A phenylalanine on one of the helices of the chaperone modulatory protein CbpM marked the site where a nanobody was modelled to bind. Everything said here about structures and binding comes from computational prediction, and none of it was measured.

The CbpM target sequence: MSRTPSTVVCEAVELIEGDALSVEQLARLCGVAPQWVLARVRDELLSATWRGGVCTFSATTVWRAQQMAAIERQFDADPALAALVADLSEELQRLRAELAYCRARGL

The starting nanobody sequence: QVQLVETGGGSVQAGDSLTLSCAASERIDDNTIWGWYRQVPGKEREPVAALFIIVDYANYADSVEGRFTISRDNAKNTMYLRMSSLKPEDTAVYYCAAGILDIGLPLLTYWGQGTQVTVSS

Structure prediction before any mutation:
């Protein structure tokens, strides 16, 4: 009856271009329990892709999760603070890359 | 390489105030955590206060919240810890530390040599 806009494009790209990490793999890389990862996904502080009911993560999410876990552990910081720091650090890096590109072109 | 130098430690009486300074050898990037840790001999180093520069937010240990204030002066590349209502329990070596948020690096990469704070009853 109804057609859902496809996840086929996203799956095809992901299958072709890279490896997805499991909850356990991400938790191991962050030095945290798998429950930590799932809680941060539930609270929308980490992004996940769902494949047949299984939660998977991109390589870019690894760095963010590692930083959040380290900030929370080393400073006893709220998860929201750790996530905000990660968000702004990612945005700063993106803007700096754009600026460097513009300067290389003489703009 | 960033070098951090603490000053302002000393001996005071309970209830007194003291301000510590941490001078950095170069400008601290906006993507930096810059803070203070302390260590009592025989115990592990513990966080006291940290400035998350990118969000302009100060995070404090519960034991010092309301009594200590972290701040910075960008023109002097200097961070401060104003300590008021000091208690004997605040006696420790205070370390300044900083780290740039980057892939594969520890959160805190640079450490000062420490400055002693002693609070007498």
């Amino acid at each position: 009856m109804s057609r859902t806009p496809s996840t086929v494009v996203c799956e095809a790209v992901e299958l072709i271009e890279g490896d997805a990490l499991s909850v356990e793999q991400l938790a191991r890389l962050c030095g945290v329990a798998p429950q930590w990862v799932l809680a941060r996904v539930r609270d929308e502080l980490l992004s996940a892709t769902w494949r047949g009911g299984v939660c998977t993560f991109s390589a870019t999410t690894v760095w963010r999760a590692q930083q959040m876990a380290a900030i929370e552990r080393q400073f006893d910081a709220d998860p929201a603070l750790a996530a905000l720091v990660a968000d702004l650090s990612e945005e700063l890096q993106r803007l700096r890359a754009e600026l460097a590109y513009c300067r290389a072109r003489g703009l | 390489q960033v070098q951090l130098v603490e000053t302002g430690g000393g001996s005071v009486q309970a209830g007194d105030s003291l301000t510590l300074s941490c001078a950095a050898s170069e400008r601290i990037d906006d993507n930096t955590i810059w803070g203070w840790y302390r260590q009592v001999p025989g115990k592990e180093r513990e966080p006291v206060a940290a400035l998350f520069i990118i969000v302009d937010y100060a995070n404090y240990a519960d034991s010092v919240e309301g009594r200590f204030t972290i701040s910075r002066d960008n023109a002097k590349n200097t961070m401060y810890l104003r300590m008021s209502s000091l208690k004997p329990e605040d006696t420790a070596v205070y370390y300044c530390a900083a780290g740039i948020l980057d892939i594969g690096l520890p959160l805190l990469t640079y450490w000062g040599q420490g400055t002693q704070v002693t609070v007498s009853s």

Residues are numbered sequentially along each chain, not by an antibody scheme. At the start, that phenylalanine, target Phe75, lay among binder Ile33, Tyr37, Ala50, Phe52, Leu107 and Leu108. Of the three binding loops, CDR2 covered a largely hydrophobic stretch from target Leu81 to Leu92, CDR1 paired its Asp29 with target Arg96, and CDR3 reached target Trp63. Each round made substitutions in the best design so far, called the parent, and was judged against it.

In round 1, following Phe52→Glu + Leu107→Phe, the binder was predicted to bind far less tightly. In the parent, CDR2 residue Phe52 had rested against target Ile71, Phe75, Leu81 and Val85, and CDR3 residue Leu107 against target Ala70, Ile71, Gln74 and Phe75. The variant could not be placed reliably on CbpM, so its contacts were unknown. Burying a carboxylate among hydrophobic side chains was a plausible cause, but the bulkier ring at position 107 could also have contributed.

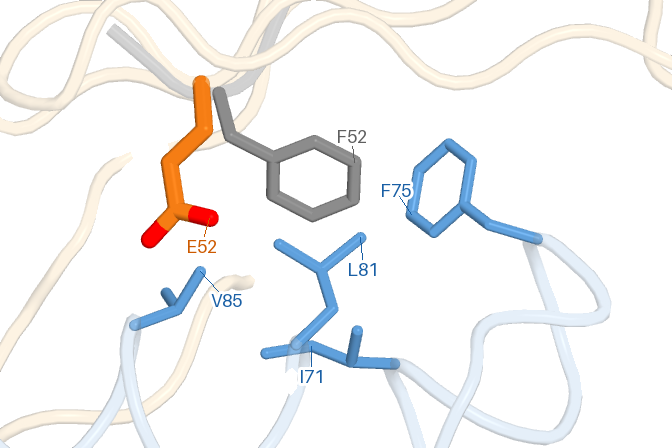
Phe52→Glu beside target Ile71, Phe75, Leu81 and Val85, with the variant laid onto the parent's pose, the old side chain gray, the new one orange and the target residues blue. Each close-up shows one of several predicted models, with close polar atoms joined by dashes; some don't hold up in repeat predictions, and the text doesn't count them.

When round 2 made Asp102→Glu in CDR3, predicted binding went up. The aspartate had only grazed target Trp63, Gln67 and Gln93, whereas the glutamate formed a backbone hydrogen bond with Trp63. Packing shifted elsewhere too: binder Ile33 gained target Ile71, for example, while binder Ala50 left target Phe75. Since the charge was unchanged, the extra methylene may have helped by letting the loop settle differently. This variant became the parent.

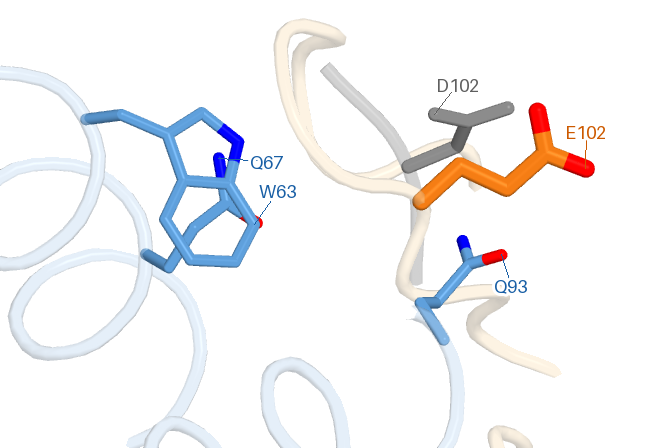
Asp102→Glu with target Trp63, Gln67 and Gln93.

Round 3 flagged Tyr57→Phe + Gly99→Ala as probably tighter in the prediction. In CDR2, the ring at position 57 stayed against target Leu81 without its hydroxyl. In CDR3, Gly99 had scarcely reached target Phe75, and alanine's methyl group now packed against it. Binder Ala50 also regained that ring, and the backbone bond of binder Glu102 now went to target Gln67. Both substitutions plausibly suited their nonpolar neighbours, but neither could be credited alone. Both were carried forward.

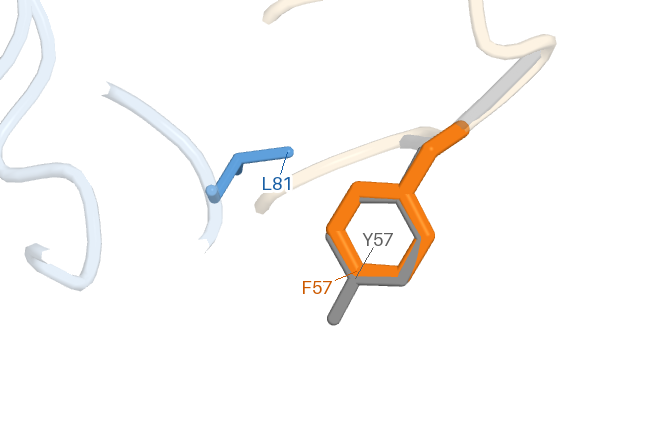
Tyr57→Phe beside target Leu81.

With Ala99→Tyr present in round 4, the binder's hold was expected to loosen. The tyrosine kept alanine's contact with target Phe75 and added a hydrogen bond to target Gln67. However, binder Glu102 lost its own bond to Gln67, binder Thr109 lost one to target Gln74, and binder Leu107 left target Ala70. The large ring seemed to gain its bond by disturbing the rest of CDR3, so alanine stayed.

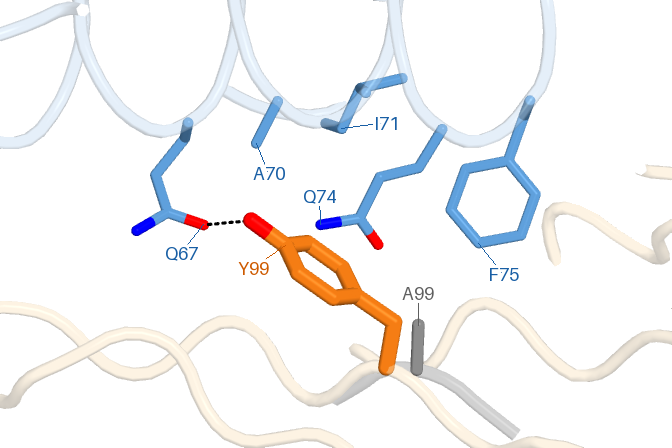
Ala99→Tyr among target Gln67, Ala70, Ile71, Gln74 and Phe75.

Following Ile54→Phe in round 5, the nanobody was modelled as binding much less tightly. This CDR2 isoleucine had lain across target Val85, Leu88, Ser89 and Leu92, on one face of a helix. Phenylalanine kept all but Val85, and over in CDR3, Leu101 and Ile103 lost their backbone hydrogen bonds to target Gln93. Hydrophobicity alone was apparently not enough, and a flat ring may have fitted this surface less well than a branched chain.

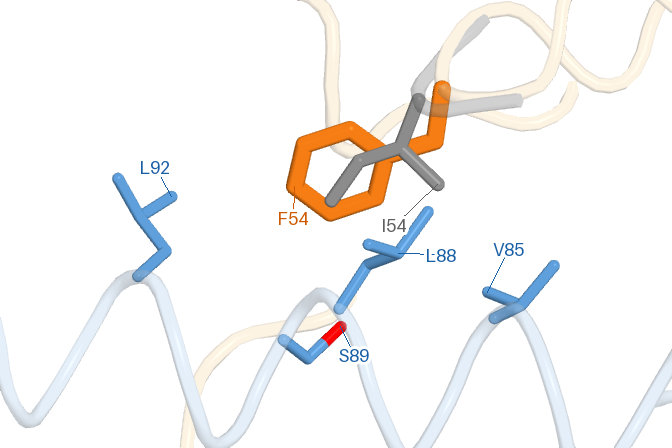
Ile54→Phe against target Val85, Leu88, Ser89 and Leu92.

Making Leu101→Phe in round 6 sent predicted binding down. The CDR3 leucine had touched target Gln67, Ile71 and Ser89, with backbone hydrogen bonds to target Ser89 and Gln93. Phenylalanine lay against target Val85 and Ser89 without those bonds, and the salt bridge from binder Asp29 to target Arg96 also disappeared. The larger side chain may have pushed the loop's backbone away from its partners.

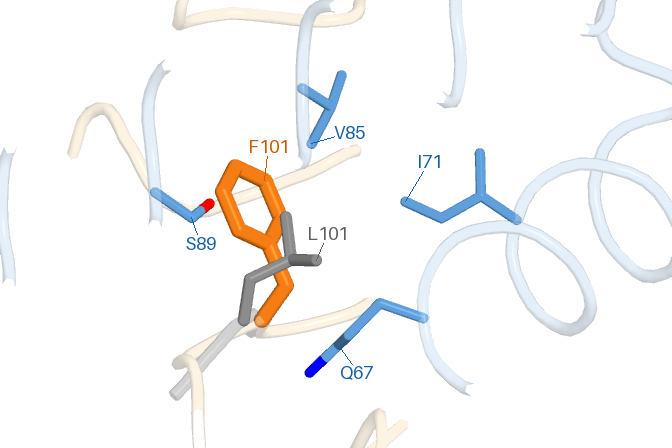
Leu101→Phe with target Gln67, Ile71, Val85 and Ser89.

In round 7, the prediction marked Ile54→Lys as probably far looser than the parent. Of the helical patch that isoleucine had covered, lysine retained only target Leu88. Binder Asp29 lost its salt bridge, and binder Leu101 its bond to target Gln93. A flexible, charged side chain was presumably a poor match for a mostly nonpolar surface that offered little to replace the water around its amino group.

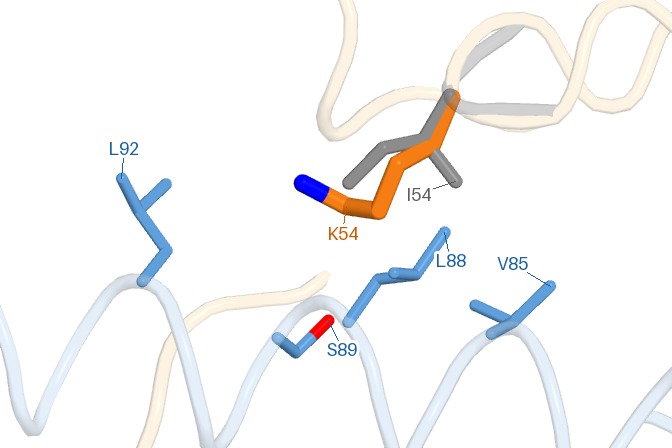
Ile54→Lys near target Val85, Leu88, Ser89 and Leu92, with the parent laid onto the new pose.

With Asn59→Tyr in place in round 8, the computed grip held about steady. The CDR2 asparagine had hydrogen-bonded to the backbone of target Phe75, and tyrosine reached the backbone of both Phe75 and Asp76. CDR3 also gained contacts with target Trp63 while losing a bond to target Gln67. The added contacts brought no clear benefit, and the parent kept Asn59.

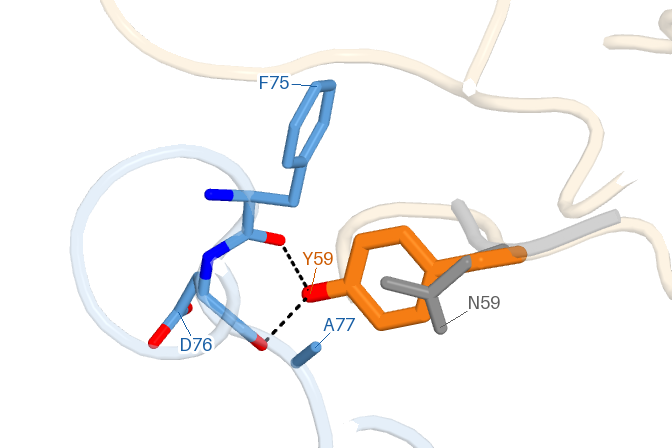
Asn59→Tyr beside target Phe75, Asp76 and Ala77.

After Gly104→Thr in round 9, the binder was predicted to bind more tightly. Neither residue at this CDR3 position did more than brush target Trp63, but its neighbours changed. Binder Leu101 now packed against Trp63, and binder Glu102 and Leu105 made backbone hydrogen bonds with it, Glu102 giving up target Gln67. Threonine allows fewer backbone conformations than glycine and may have steadied the loop. The same contact shifts had brought no gain in round 8, however, so they did not explain the result alone. This variant became the parent.

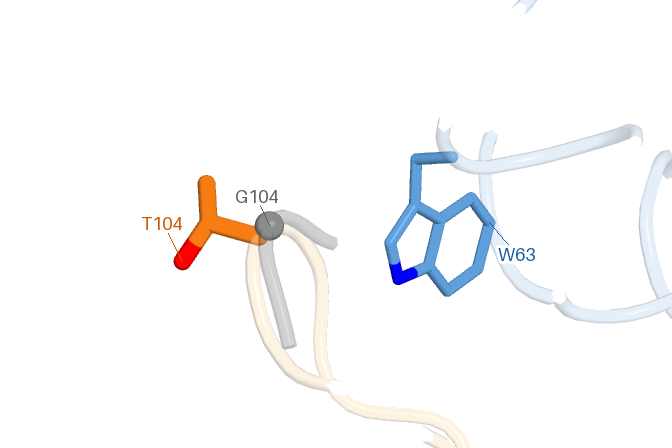
Gly104→Thr near target Trp63, with the earlier binder laid onto the new pose.

When round 10 introduced Ile103→Val, predicted binding stayed put. Like isoleucine, valine at this CDR3 position lay against target Trp63, Glu90 and Gln93 and made a backbone hydrogen bond to Gln93. Isoleucine's extra carbon therefore appeared to add little, and the parent was retained.

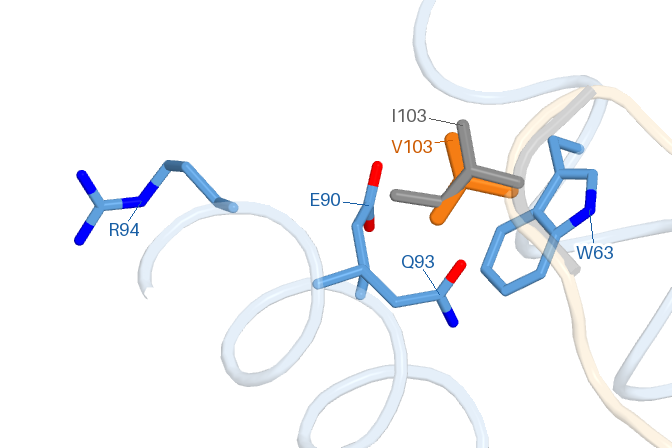
Ile103→Val with target Trp63, Glu90, Gln93 and Arg94.

Round 11 flagged Ile103→Tyr as probably indistinguishable from the parent in modelled affinity. The much larger side chain met the same target residues, and the backbone bond to target Gln93 survived. Together with valine, this suggested a roomy position where the backbone mattered more than side-chain size. Isoleucine again remained.

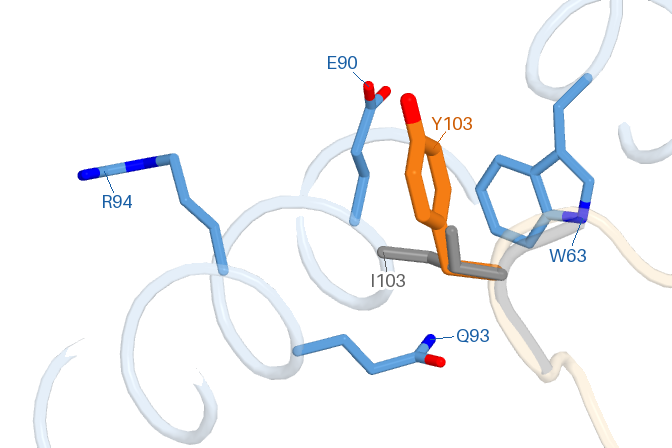
Ile103→Tyr with target Trp63, Glu90, Gln93 and Arg94.

With Ile54→Ala + Leu101→Ile present in round 12, the hold was predicted to loosen greatly. Binder Ala54 was left with only a faint contact to target Leu88, although binder Val55 now packed there. Binder Leu101 had spanned target Trp63, Gln67, Val85 and Ser89 and bonded to Gln93, whereas isoleucine, which branches closer to the backbone, kept only Trp63. Both positions lost contacts, so this round could not divide the blame.

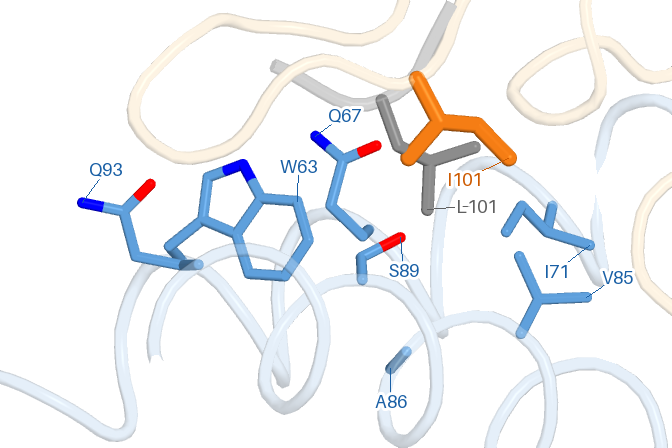
Leu101→Ile among target Trp63, Gln67, Ile71, Val85, Ala86, Ser89 and Gln93.

Following Phe57→Met + Leu101→Phe in round 13, binding was computed to be far weaker. Methionine preserved the contact with target Leu81. Binder Phe101 kept leucine's packing partners and added target Ile71, but lacked the backbone bond to target Gln93, while binder Ile103 came off target Trp63. The missing bond echoed round 6 and suggested that extra packing did not make up for a disturbed loop, though the methionine may have carried its own cost.

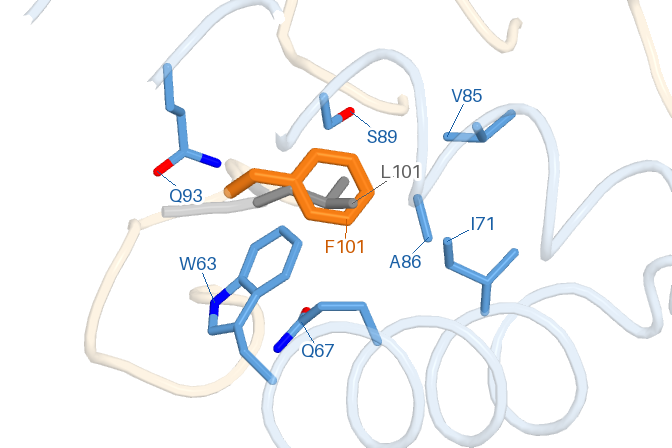
Leu101→Phe among target Trp63, Gln67, Ile71, Val85, Ala86, Ser89 and Gln93.

Making Asp30→Asn + Val55→Pro in round 14 drove predicted binding sharply down. CDR1 position 30 stayed at the fringe of the interface. In CDR2, valine had touched target Leu84, and proline added target Leu81 and Leu88, yet binder Phe52 lost target Phe75 and binder Ile54 lost target Val85. Proline's constrained backbone may have displaced these neighbours, but the loss of charge at position 30 was not tested separately.

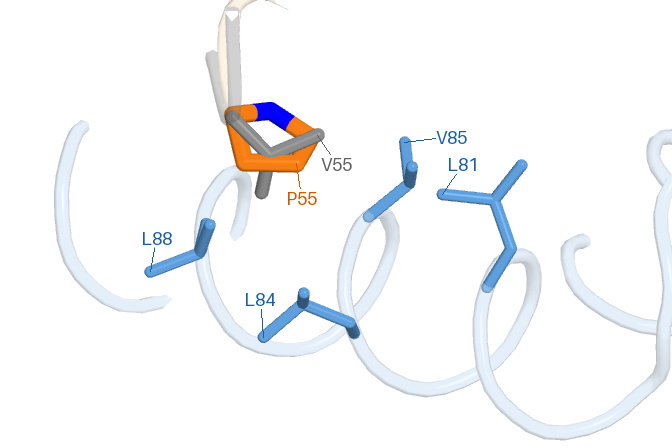
Val55→Pro beside target Leu81, Leu84, Val85 and Leu88.

The prediction for round 15 marked Phe57→Tyr + Glu102→Pro as probably much looser. The restored tyrosine still met target Leu81. Proline exchanged glutamate's backbone bond to target Trp63 for packing against Trp63 and Gln93, and binder Leu101 and Ile103 both lost contact with that tryptophan. Proline has no amide hydrogen to donate and could have reshaped CDR3, although the returning hydroxyl at position 57 might also have mattered.

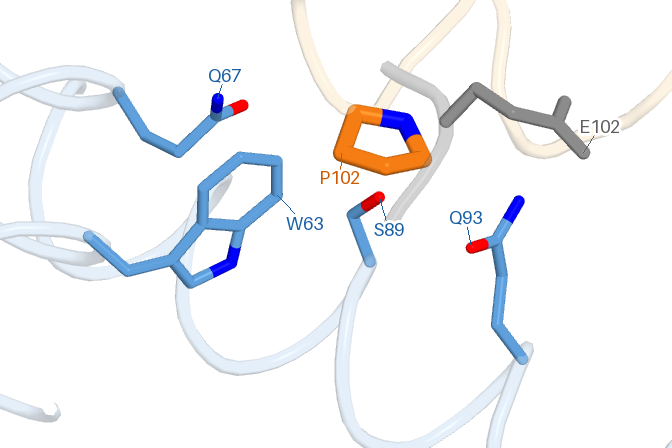
Glu102→Pro with target Trp63, Gln67, Ser89 and Gln93.

Once Leu101→Pro was present in round 16, the binder's grip was expected to slacken greatly. Of leucine's broad set of partners, proline retained only target Ser89, and the backbone bond to target Gln93 was gone. Binder Ile103 also left target Glu90, and framework residue Pro47 left target Phe75. Proline probably lacked both the reach and the backbone geometry that this position needed.

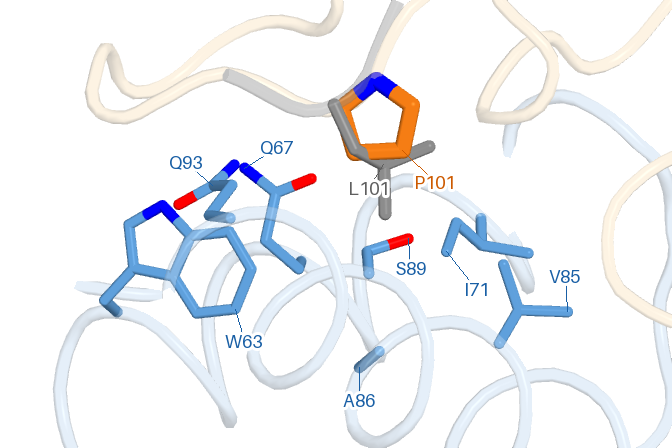
Leu101→Pro among target Trp63, Gln67, Ile71, Val85, Ala86, Ser89 and Gln93.

Following Ile33→Arg in round 17, the nanobody was predicted to bind far more weakly. The CDR1 isoleucine had nestled against target Ile71 and Phe75. With arginine, no dependable arrangement of the complex emerged, so there were no new contacts to compare. A long, charged side chain was probably hard to accommodate in this hydrophobic cluster.

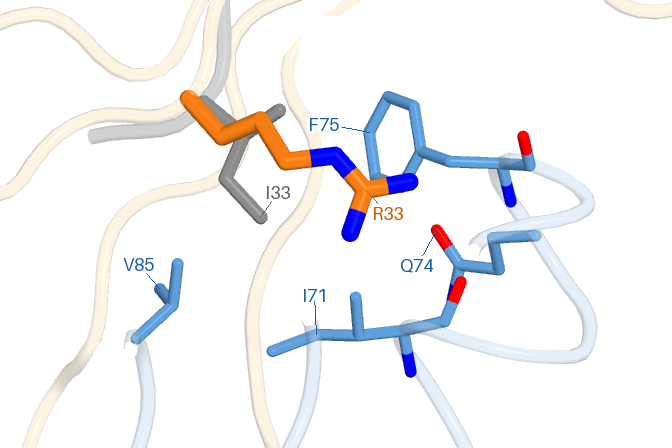
Ile33→Arg near target Ile71, Gln74, Phe75 and Val85, with the variant laid onto the parent's pose.

When round 18 made Ile54→Ala alone, computed binding fell steeply. Where isoleucine had covered target Val85, Leu88, Ser89 and Leu92, alanine hardly reached Leu88. Binder Asp29 lost its salt bridge to target Arg96, and binder Leu101 left target Gln67. A methyl group was presumably too small for the patch. This substitution was enough to produce a large loss like that of round 12, leaving the separate effect of Leu101→Ile unknown.

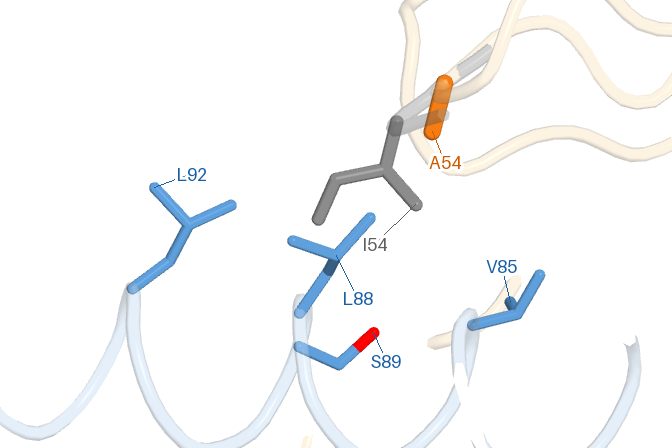
Ile54→Ala facing target Val85, Leu88, Ser89 and Leu92.

Round 19 flagged Leu107→Met as probably level with the parent in predicted binding. This CDR3 methionine kept leucine's contact with target Ala70 and also reached target Gln74. Binder Leu101 gained a backbone bond to target Ser89, while binder Asn59 lost its bond to the backbone of target Phe75. The similarly sized nonpolar side chains seemed interchangeable, and leucine stayed.

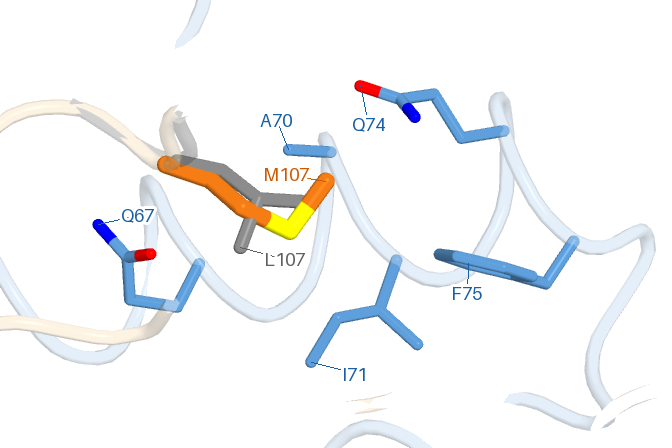
Leu107→Met among target Gln67, Ala70, Ile71, Gln74 and Phe75.

The best design overall was the parent established in round 9. It carried Tyr57→Phe + Gly99→Ala + Asp102→Glu + Gly104→Thr and was predicted to bind far better than the starting nanobody.

Its sequence: QVQLVETGGGSVQAGDSLTLSCAASERIDDNTIWGWYRQVPGKEREPVAALFIIVDFANYADSVEGRFTISRDNAKNTMYLRMSSLKPEDTAVYYCAAAILEITLPLLTYWGQGTQVTVSS

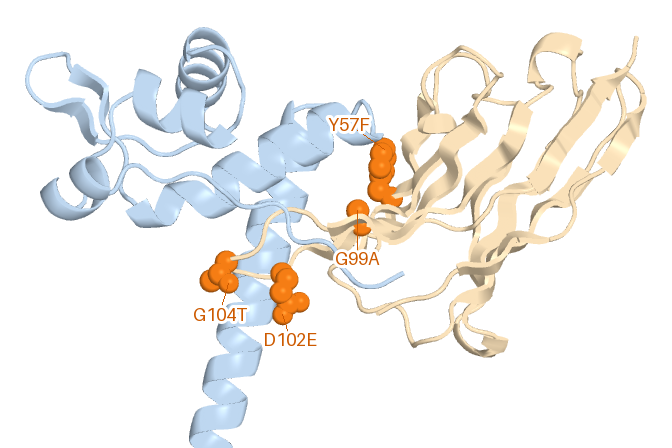
The whole final complex, with the target pale blue, the binder pale orange and the side chains that differ from the start shown as orange spheres.

Against CbpM, the predictions favored a nonpolar enclosure for target Phe75, built from binder Ile33, Tyr37, Pro47, Ala50, Phe52 and a small residue, alanine, at position 99. Along the helix from target Leu81 to Leu92, they favored a branched hydrophobic side chain at binder position 54, where isoleucine far outperformed smaller, aromatic and charged replacements. Binder Phe57 covered target Leu81, although its benefit was never separated from that of Ala99. In CDR3, they favored Leu101, Glu102 and Thr104, in a loop making backbone hydrogen bonds to target Trp63 and Gln93. The salt bridge from binder Asp29 to target Arg96 persisted in the best design and was missing from several poorer ones.

Binder positions 59, 103 and 107 accepted the single substitutions tried without predicted gain. The predictions disfavored aromatic rings at binder positions 54, 99 and 101, positive charge at 33 and 54, and proline at 101. They also argued against glutamate at 52 and proline at 55 or 102, though that evidence came only from paired substitutions.